# Tuning a nanobody against a T9SS sorting domain

The target was a T9SS type A sorting domain-containing protein from a Candidatus Lokiarchaeota archaeon, possibly just one domain of it: MASYNNFIIEAPFAKSTTFRLRQNYPNPFSKSGRQGTAITKIHFDLSRTDDAVLKIYNVLRQEISTLAQGKYQPGRHEIGFEAANLPADVYPYVLRIGDRVLTKKMLVVD

The starting binder was a 120-residue nanobody: EVQLVESGGGLVQAGGSLRLSCAASGFTVSDYEMYWYRQAPGKEREWVAAILTDGSTYYADSVKGRFTISRDNSKNTVYLQMNSLKPEDTAVYYCNVDVEVGDDETIDYWGQGTQVTVSS

Backbone model:
């Protein structure tokens, strides 16, 4: 059956054309799951194979955790994080790829 | 140029109320998550409240039920209504935003702060 206003079928997602650090989801997220899941997901995109380091800090810039460290292929990557032992607060997470630094904030609630 | 200017601090008796203002320029407040923080003498800075782009609001446990964050888009201003103030609320209060510059950079902006002093 032909359509006269053809819609291009989207190609399968292959890779990102830019480096990107995406906002965590859910955000906010609950330490206990009462206001959402107890786990949040952080995505980042690479346009080429590179070394990446993803770390979480508190607002005083003290390191809380390293969520990713190593060599990553092009495309979107997903990292899970659970904040069971963290106070309700804002936590910056920082992706370093070479000399690029990308920062977002996650909001942890009770 | 992004600027945040806090105002409305002062001396107030315990049980009293104050409203803080954060006048923003260089960006539209409704496009960004906006935060209030405070820092008491000799203590570390702590998060107080957040208002997200969809208008939802969140609070630290120590202020929940007493403080209300809001915004007025026509004045490009964020507010912190503080009720039932306690001596423990004495601090410098800061407004904060992360503003995206291009696709891959976020810059963290802070105001100069406004002093709130709650006497017993």

The site combined target strands, including V90 and the stretch from R100 to L107, with nearby loops. The binder's Y35, W47 and Y58 lay against a largely nonpolar patch containing the target's P28, V90 and L107, while its CDR3 loop met the target's T103, K104 and K105. Residues are numbered sequentially along each chain, with no antibody numbering scheme.

All structures and binding effects here are computed estimates that only experiments could confirm.

## CDR3 and the lysine-bearing strand

Given E100L, the variant in round 1 was expected to fall short of the starting design in binding the target. The binder's E100, in CDR3, had formed a salt bridge with the target's K104. Leucine has no charge to offer a lysine, which may explain the loss, but the variant could not be docked reliably enough to tell.

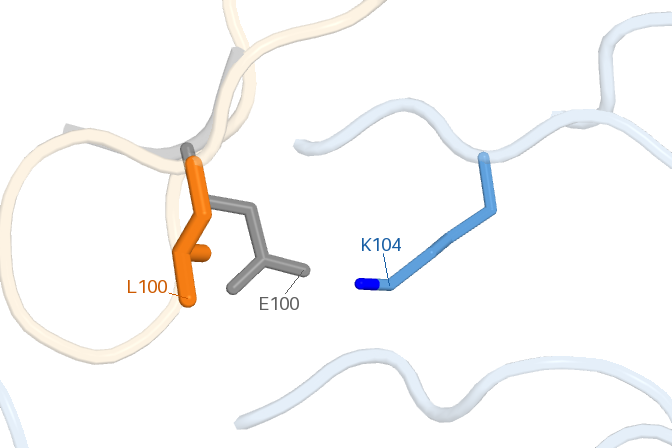
E100L beside the target's K104, with the old side chain in gray, the new one in orange and target residues in blue. In every panel, a dashed line is a polar contact in that particular model; the text goes by what most predictions agree on, which may be fewer bonds.

Round 2 tried E105R, and predicted binding improved greatly. This CDR3 glutamate had only grazed the target's L102, and arginine did little more, brushing V101 and L102. Next door, however, the binder's T106 gained a backbone-to-backbone hydrogen bond with the target's V101. The charge reversal may have helped this acidic loop settle along the strand. The variant became the best design so far.

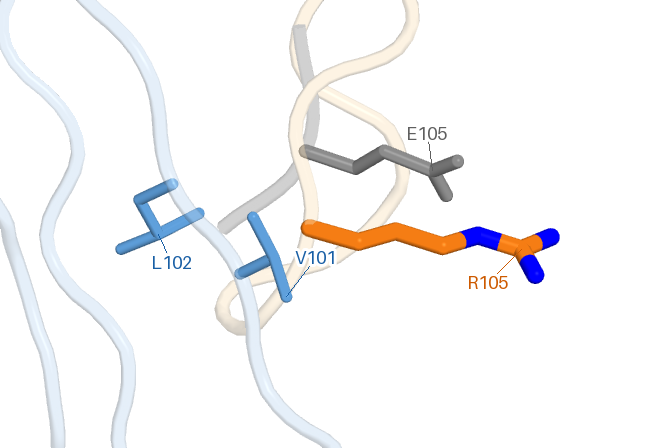
E105R with the target's V101 and L102.

Carrying T106F, the round 3 variant was probably a much weaker binder than the best design so far. Besides its backbone bond to the target's V101, T106 had rested against L102 and T103 and hydrogen-bonded to the T103 backbone. Phenylalanine is bulkier and lacks threonine's hydroxyl, so it plausibly suited this close fit poorly. No trustworthy pose emerged, and threonine stayed.

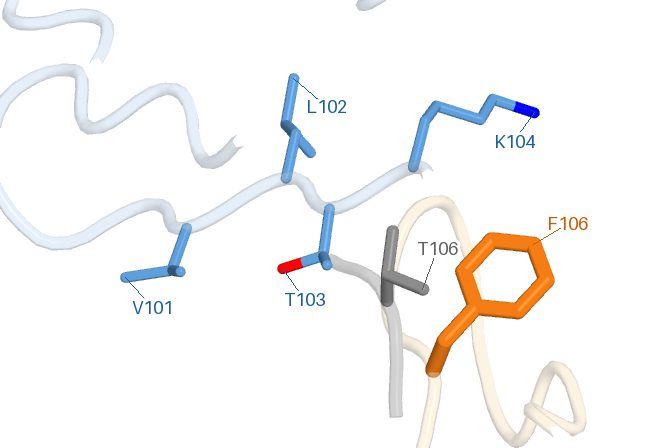
T106F alongside the target strand from V101 to K104.

With N96E swapped in for round 4, the nanobody ended up a much stronger predicted binder. At the base of CDR3, asparagine's hydrogen bond to the target's K105 became a salt bridge from glutamate. Meanwhile, the binder's D108 left K105 and paired with the target's R61. The added acid seems to have let the loop serve both positive residues, and E96 was carried forward.

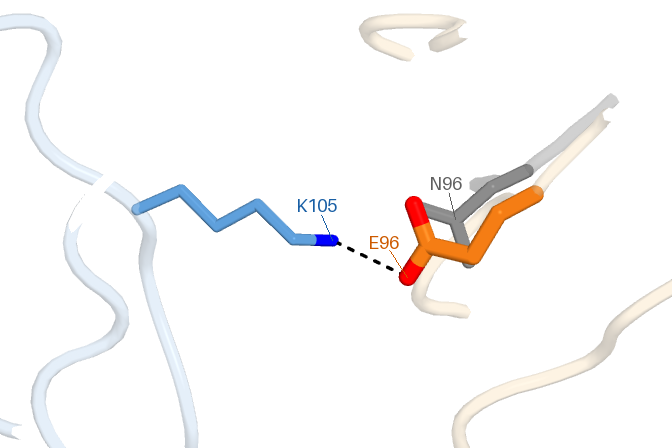
N96E next to the target's K105.

The thing to know about T106G, in round 5, is that it sharply weakened the predicted interaction, so it was dropped. Glycine removed the side chain that had met the target's L102 and T103, and again the pose was uncertain. With both a larger and a smaller residue faring badly, threonine's particular shape and hydroxyl looked important.

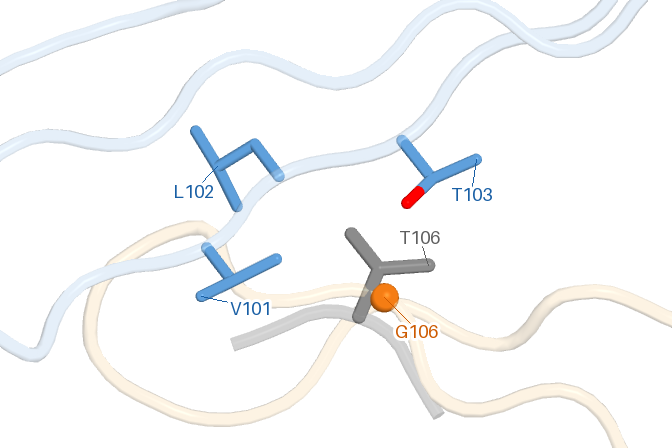
T106G near the target's V101, L102 and T103, with the variant laid onto the earlier design's pose.

## CDR2 and the middle of CDR3

Following L52M in round 6, the binder was predicted to hold the target more weakly. L52, in CDR2, had only skimmed the target's N27, whereas the longer methionine reached P28. New contacts appeared elsewhere, including a salt bridge from the binder's K64 to the target's D110. But the binder's Y37 lost the target's V59, and its D104 lost both its packing on the target's R100 and its backbone bond to V101. The trade was apparently a poor one, and leucine remained.

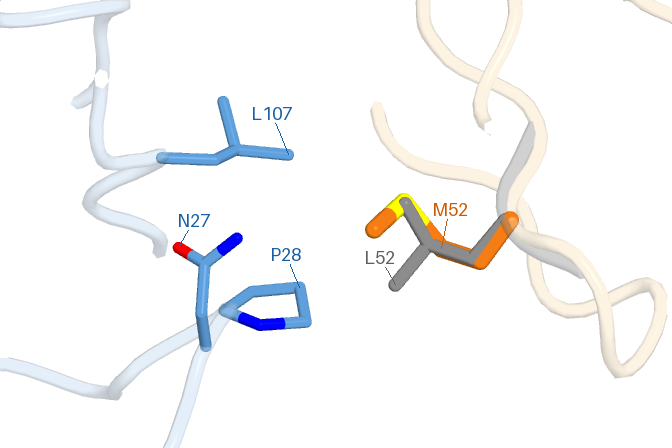
L52M with the target's N27, P28 and L107, showing the old binder laid onto the new pose.

Given V101I, the round 7 variant was expected to roughly equal the best design so far. Neither valine nor isoleucine at this CDR3 position kept steady contact with the target, so the extra carbon had little to act on. A hydrogen bond from the binder's R105 to the backbone of the target's D99 disappeared with no clear cost. The replacement was not kept.

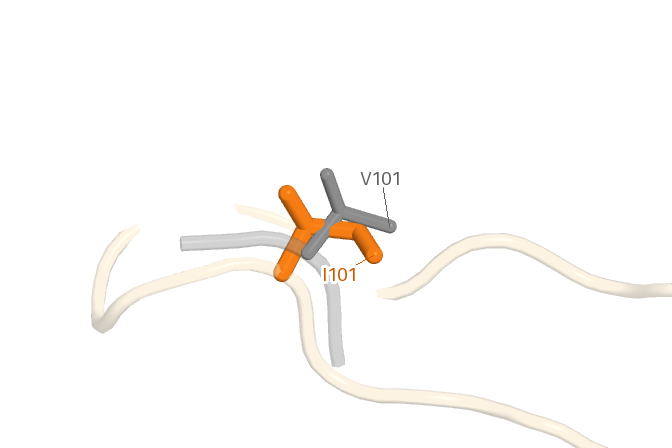
V101I on the binder, with no target residue close enough to draw.

Round 8 combined T57A + E100D + D104Q, and computed binding improved. The binder's position 57, in CDR2, had no lasting target contact before or after. In CDR3, the shorter D100 preserved the salt bridge to the target's K104. Q104 gave up aspartate's contact with the target's F19 but still lay against R100 and held the backbone bond to V101.

Elsewhere, the binder's R45 and D103 gained hydrogen bonds involving the target's V59 and R100, and its A50 settled against the target's L107. No single replacement could take the credit, and all three went into the new best design so far.

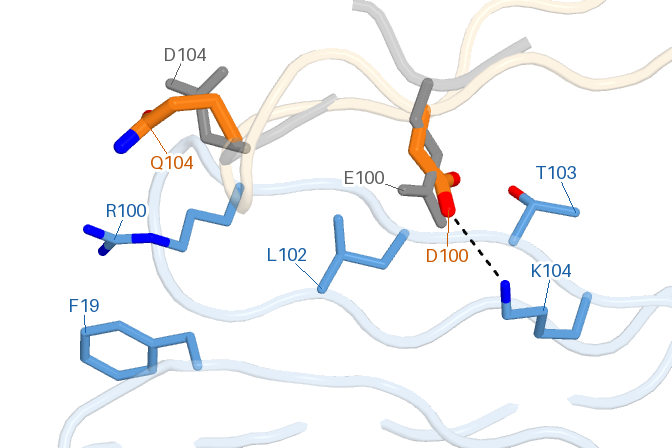
D104Q and E100D among the target's F19, R100, L102, T103 and K104.

Carrying L52V + E96D + D103N, the round 9 variant was probably a far weaker binder. L52 by now packed against the target's L107, which the smaller valine hardly reached. D96 kept the salt bridge to the target's K105. The binder's D103 had touched the target's F19 and held R100 through both a salt bridge and a backbone hydrogen bond, but neutral asparagine made only glancing contacts. The lost charge pair and the looser packing were both plausible causes, and the set was discarded.

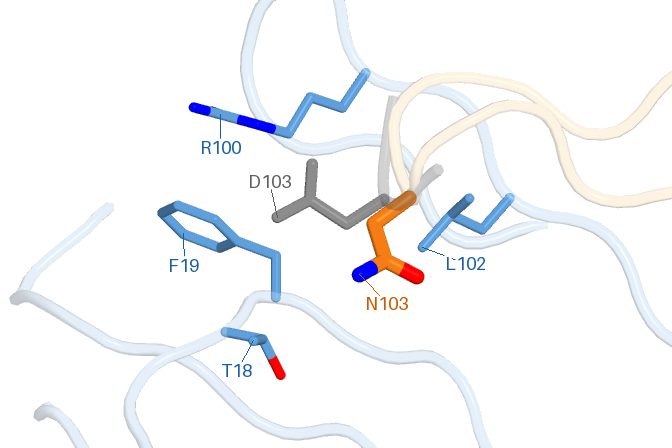
D103N with the target's T18, F19, R100 and L102.

With D100E + R105E + T106I swapped in for round 10, the nanobody ended up a much weaker predicted binder. On the binder, E100 no longer held the target's K104, and E105 lost arginine's hydrogen bond to the target's D99 backbone. I106 leaned on the target's K104 in place of threonine's contacts with V101, L102 and T103.

Isoleucine branches like threonine but has no hydroxyl, so this fitted the earlier results at 106, though the reversal of E105R could also have been responsible. Glutamate at 100 had reached K104 in earlier designs, suggesting that its pairing depended on the rest of the loop. None of the three was kept.

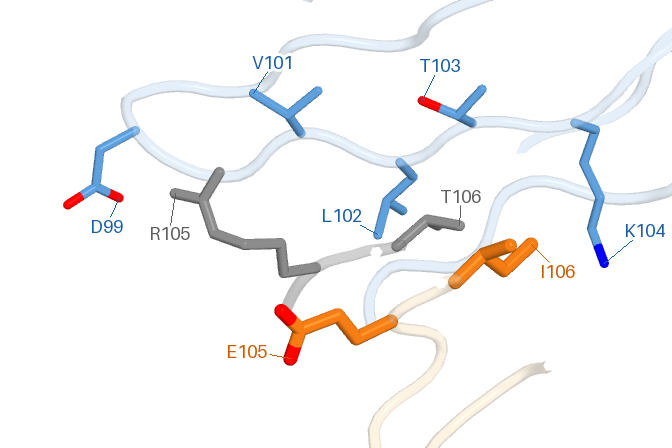
T106I and R105E along the target's D99 and V101 to K104.

The thing to know about round 11's L52I + D100S + Q104S is that it greatly weakened the modelled interaction. The binder's position 52 moved from the target's L107 to P28. Uncharged S100 lost the target's K104, while S104 gave up the packing on the target's R100 and the backbone bond to V101. The binder's R105 also let go of the target's D99. CDR3 seemed to have loosened, but this round could not separate that from the CDR2 change. The set was dropped.

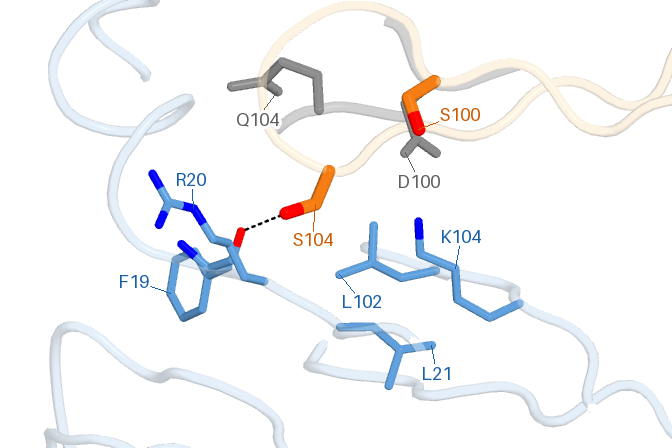
Q104S and D100S near the target's F19, R20, L21, L102 and K104, with the old binder laid onto the new pose.

Following V101I in round 12, now on the updated design, the binder was predicted to bind about as strongly as before. The position again made no steady target contact. A like-charge approach between the binder's D61 and the target's D110 went away without evident benefit, and valine stayed.

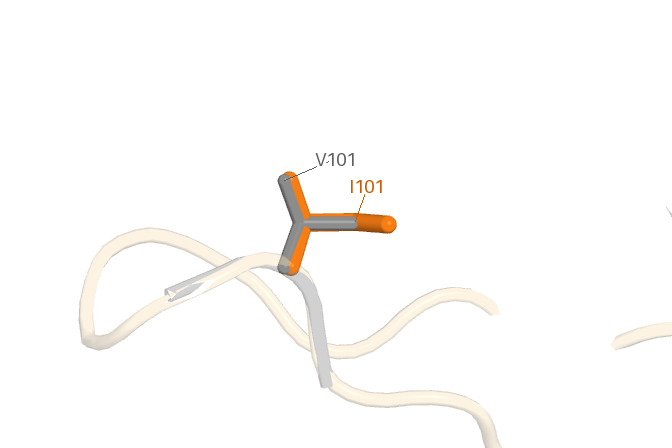
V101I on the updated binder, with no target residue within drawing range.

## The nonpolar patch and the flanks of CDR3

Given L52W, the round 13 variant was expected to fall short of the best design so far. Tryptophan kept leucine's contact with the target's L107, added packing on N27 and P28, and hydrogen-bonded to the N27 backbone. Yet the pose shifted. Despite some gains elsewhere, the binder's Y37 and R45 lost the target's V59, and its A50 lost L107. The large ring seemingly won its local contacts at its neighbours' expense, and it was not adopted.

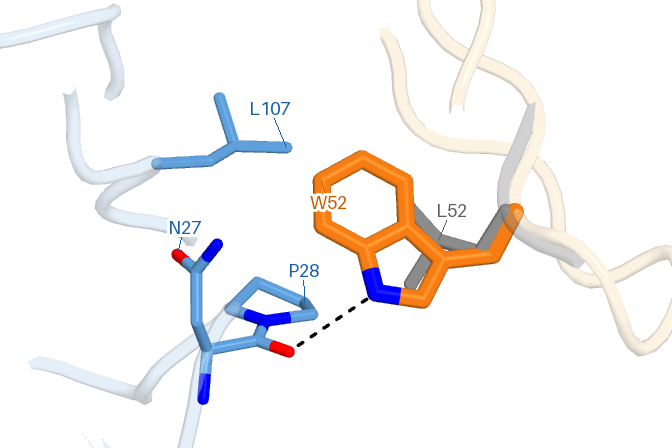
L52W with the target's N27, P28 and L107, showing the old binder laid onto the new pose.

Round 14 tested E96D + Q104M + R105G, and predicted binding suffered heavily. D96 again retained the target's K105. However, M104 lost the packing on the target's R100 and the backbone bond to V101, and G105 lost the bond to the target's D99. The binder's D103 salt bridge to R100 also broke, and its A50 and L52 came off the target's L107. Glycine's flexibility may have unsettled the loop, though no replacement was isolated and none was kept.

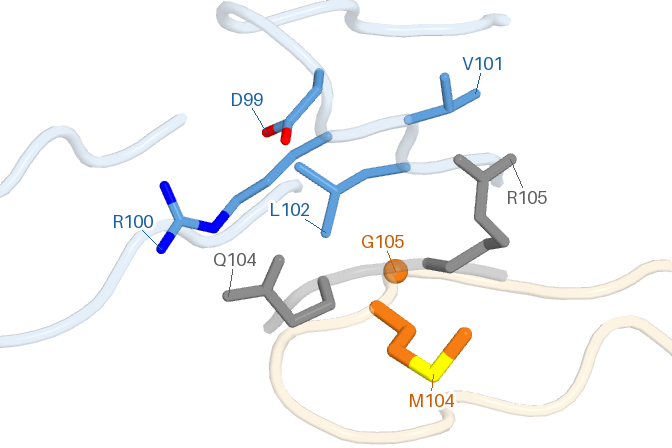
Q104M and R105G facing the target's D99, R100, V101 and L102.

Carrying L52I alone, the round 15 variant was probably a much weaker binder, and it was set aside. Isoleucine has leucine's size but branches closer to the backbone, and it packed on the target's P28 instead of L107. The binder's Y37 and R45 lost the target's V59, and its D108 lost the target's R61. Shape evidently mattered here, and L52I by itself might have accounted for much of round 11's decline.

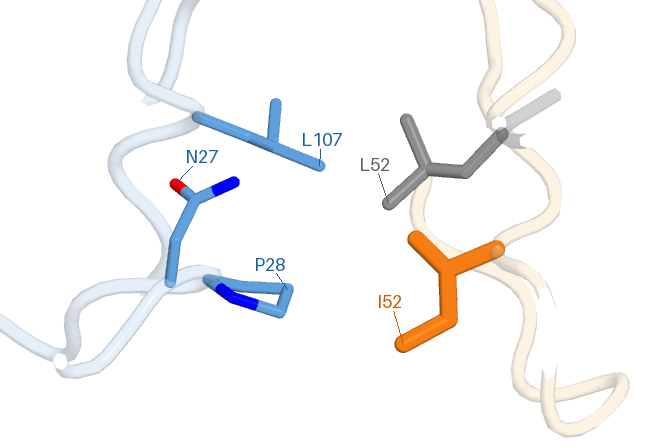
L52I beside the target's N27, P28 and L107.

With D108E swapped in for round 16, the nanobody ended up with about the same predicted binding as the best design so far. Both acids at this CDR3 position formed a salt bridge with the target's R61, whose long, flexible side chain could presumably accommodate either length. Aspartate was retained.

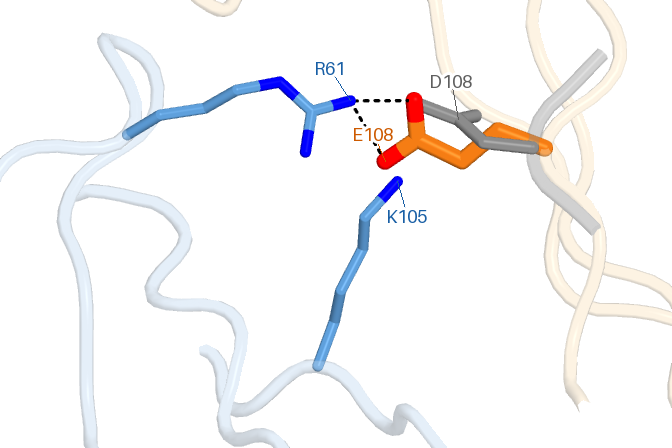
D108E with the target's R61 and K105.

The thing to know about Y58L, in round 17, is that it weakened the predicted interaction by a wide margin. Tyrosine and leucine at this CDR2 position both packed on the target's P28 and L107, so the contacts did not explain the drop. A broad, flat ring may simply have covered that surface better. Tyrosine stayed.

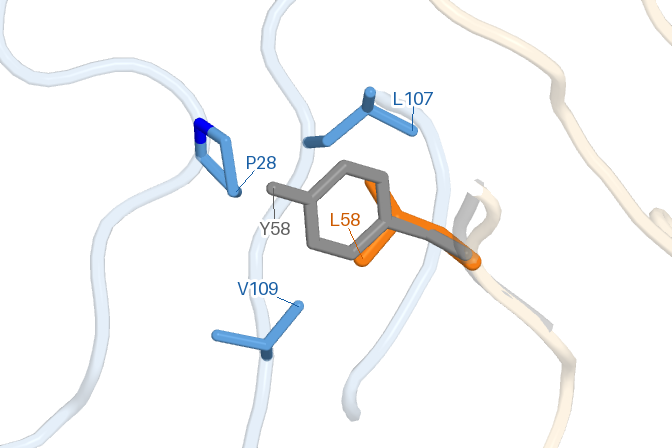
Y58L against the target's P28, L107 and V109.

## The design and its interface

The best design overall came from round 8 and carried T57A + N96E + E100D + D104Q + E105R. It had a confidently modelled interface and was predicted to bind far better than the starting nanobody.

Its sequence was: EVQLVESGGGLVQAGGSLRLSCAASGFTVSDYEMYWYRQAPGKEREWVAAILTDGSAYYADSVKGRFTISRDNSKNTVYLQMNSLKPEDTAVYYCEVDVDVGDQRTIDYWGQGTQVTVSS

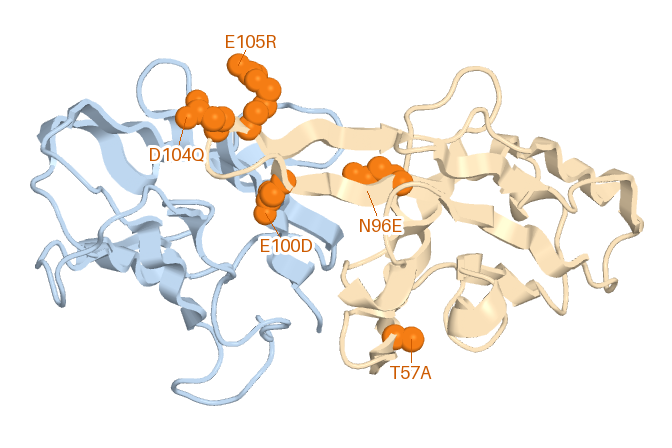
The whole final complex, with the target in pale blue, the binder in pale orange and side chains that differ from the start as orange spheres.

For this target, the predictions favored acidic CDR3 side chains placed against its positive residues. The binder's E96 and D98 met the target's K105, D100 met K104, D103 met R100, and either acid at 108 met R61. They also favored a loop lying close along the target's strand, with threonine at binder position 106 and arginine over glutamate at 105. Q104 shared in the backbone bonding to the target's V101, although its own contribution was never isolated.

On the nonpolar patch, the predictions favored leucine at binder position 52 and tyrosine at 58, around the target's L107 and P28. The binder's Y35, Y37 and W47 supplied further packing but were never varied. Valine and isoleucine served about equally at binder position 101.

The changes to avoid, by these predictions, were removing the acid at 100, replacing T106, trading Y58 for leucine, and reshaping position 52. Methionine, tryptophan and isoleucine there each reached the target's P28, but each also cost the framework its packing on the target's V59.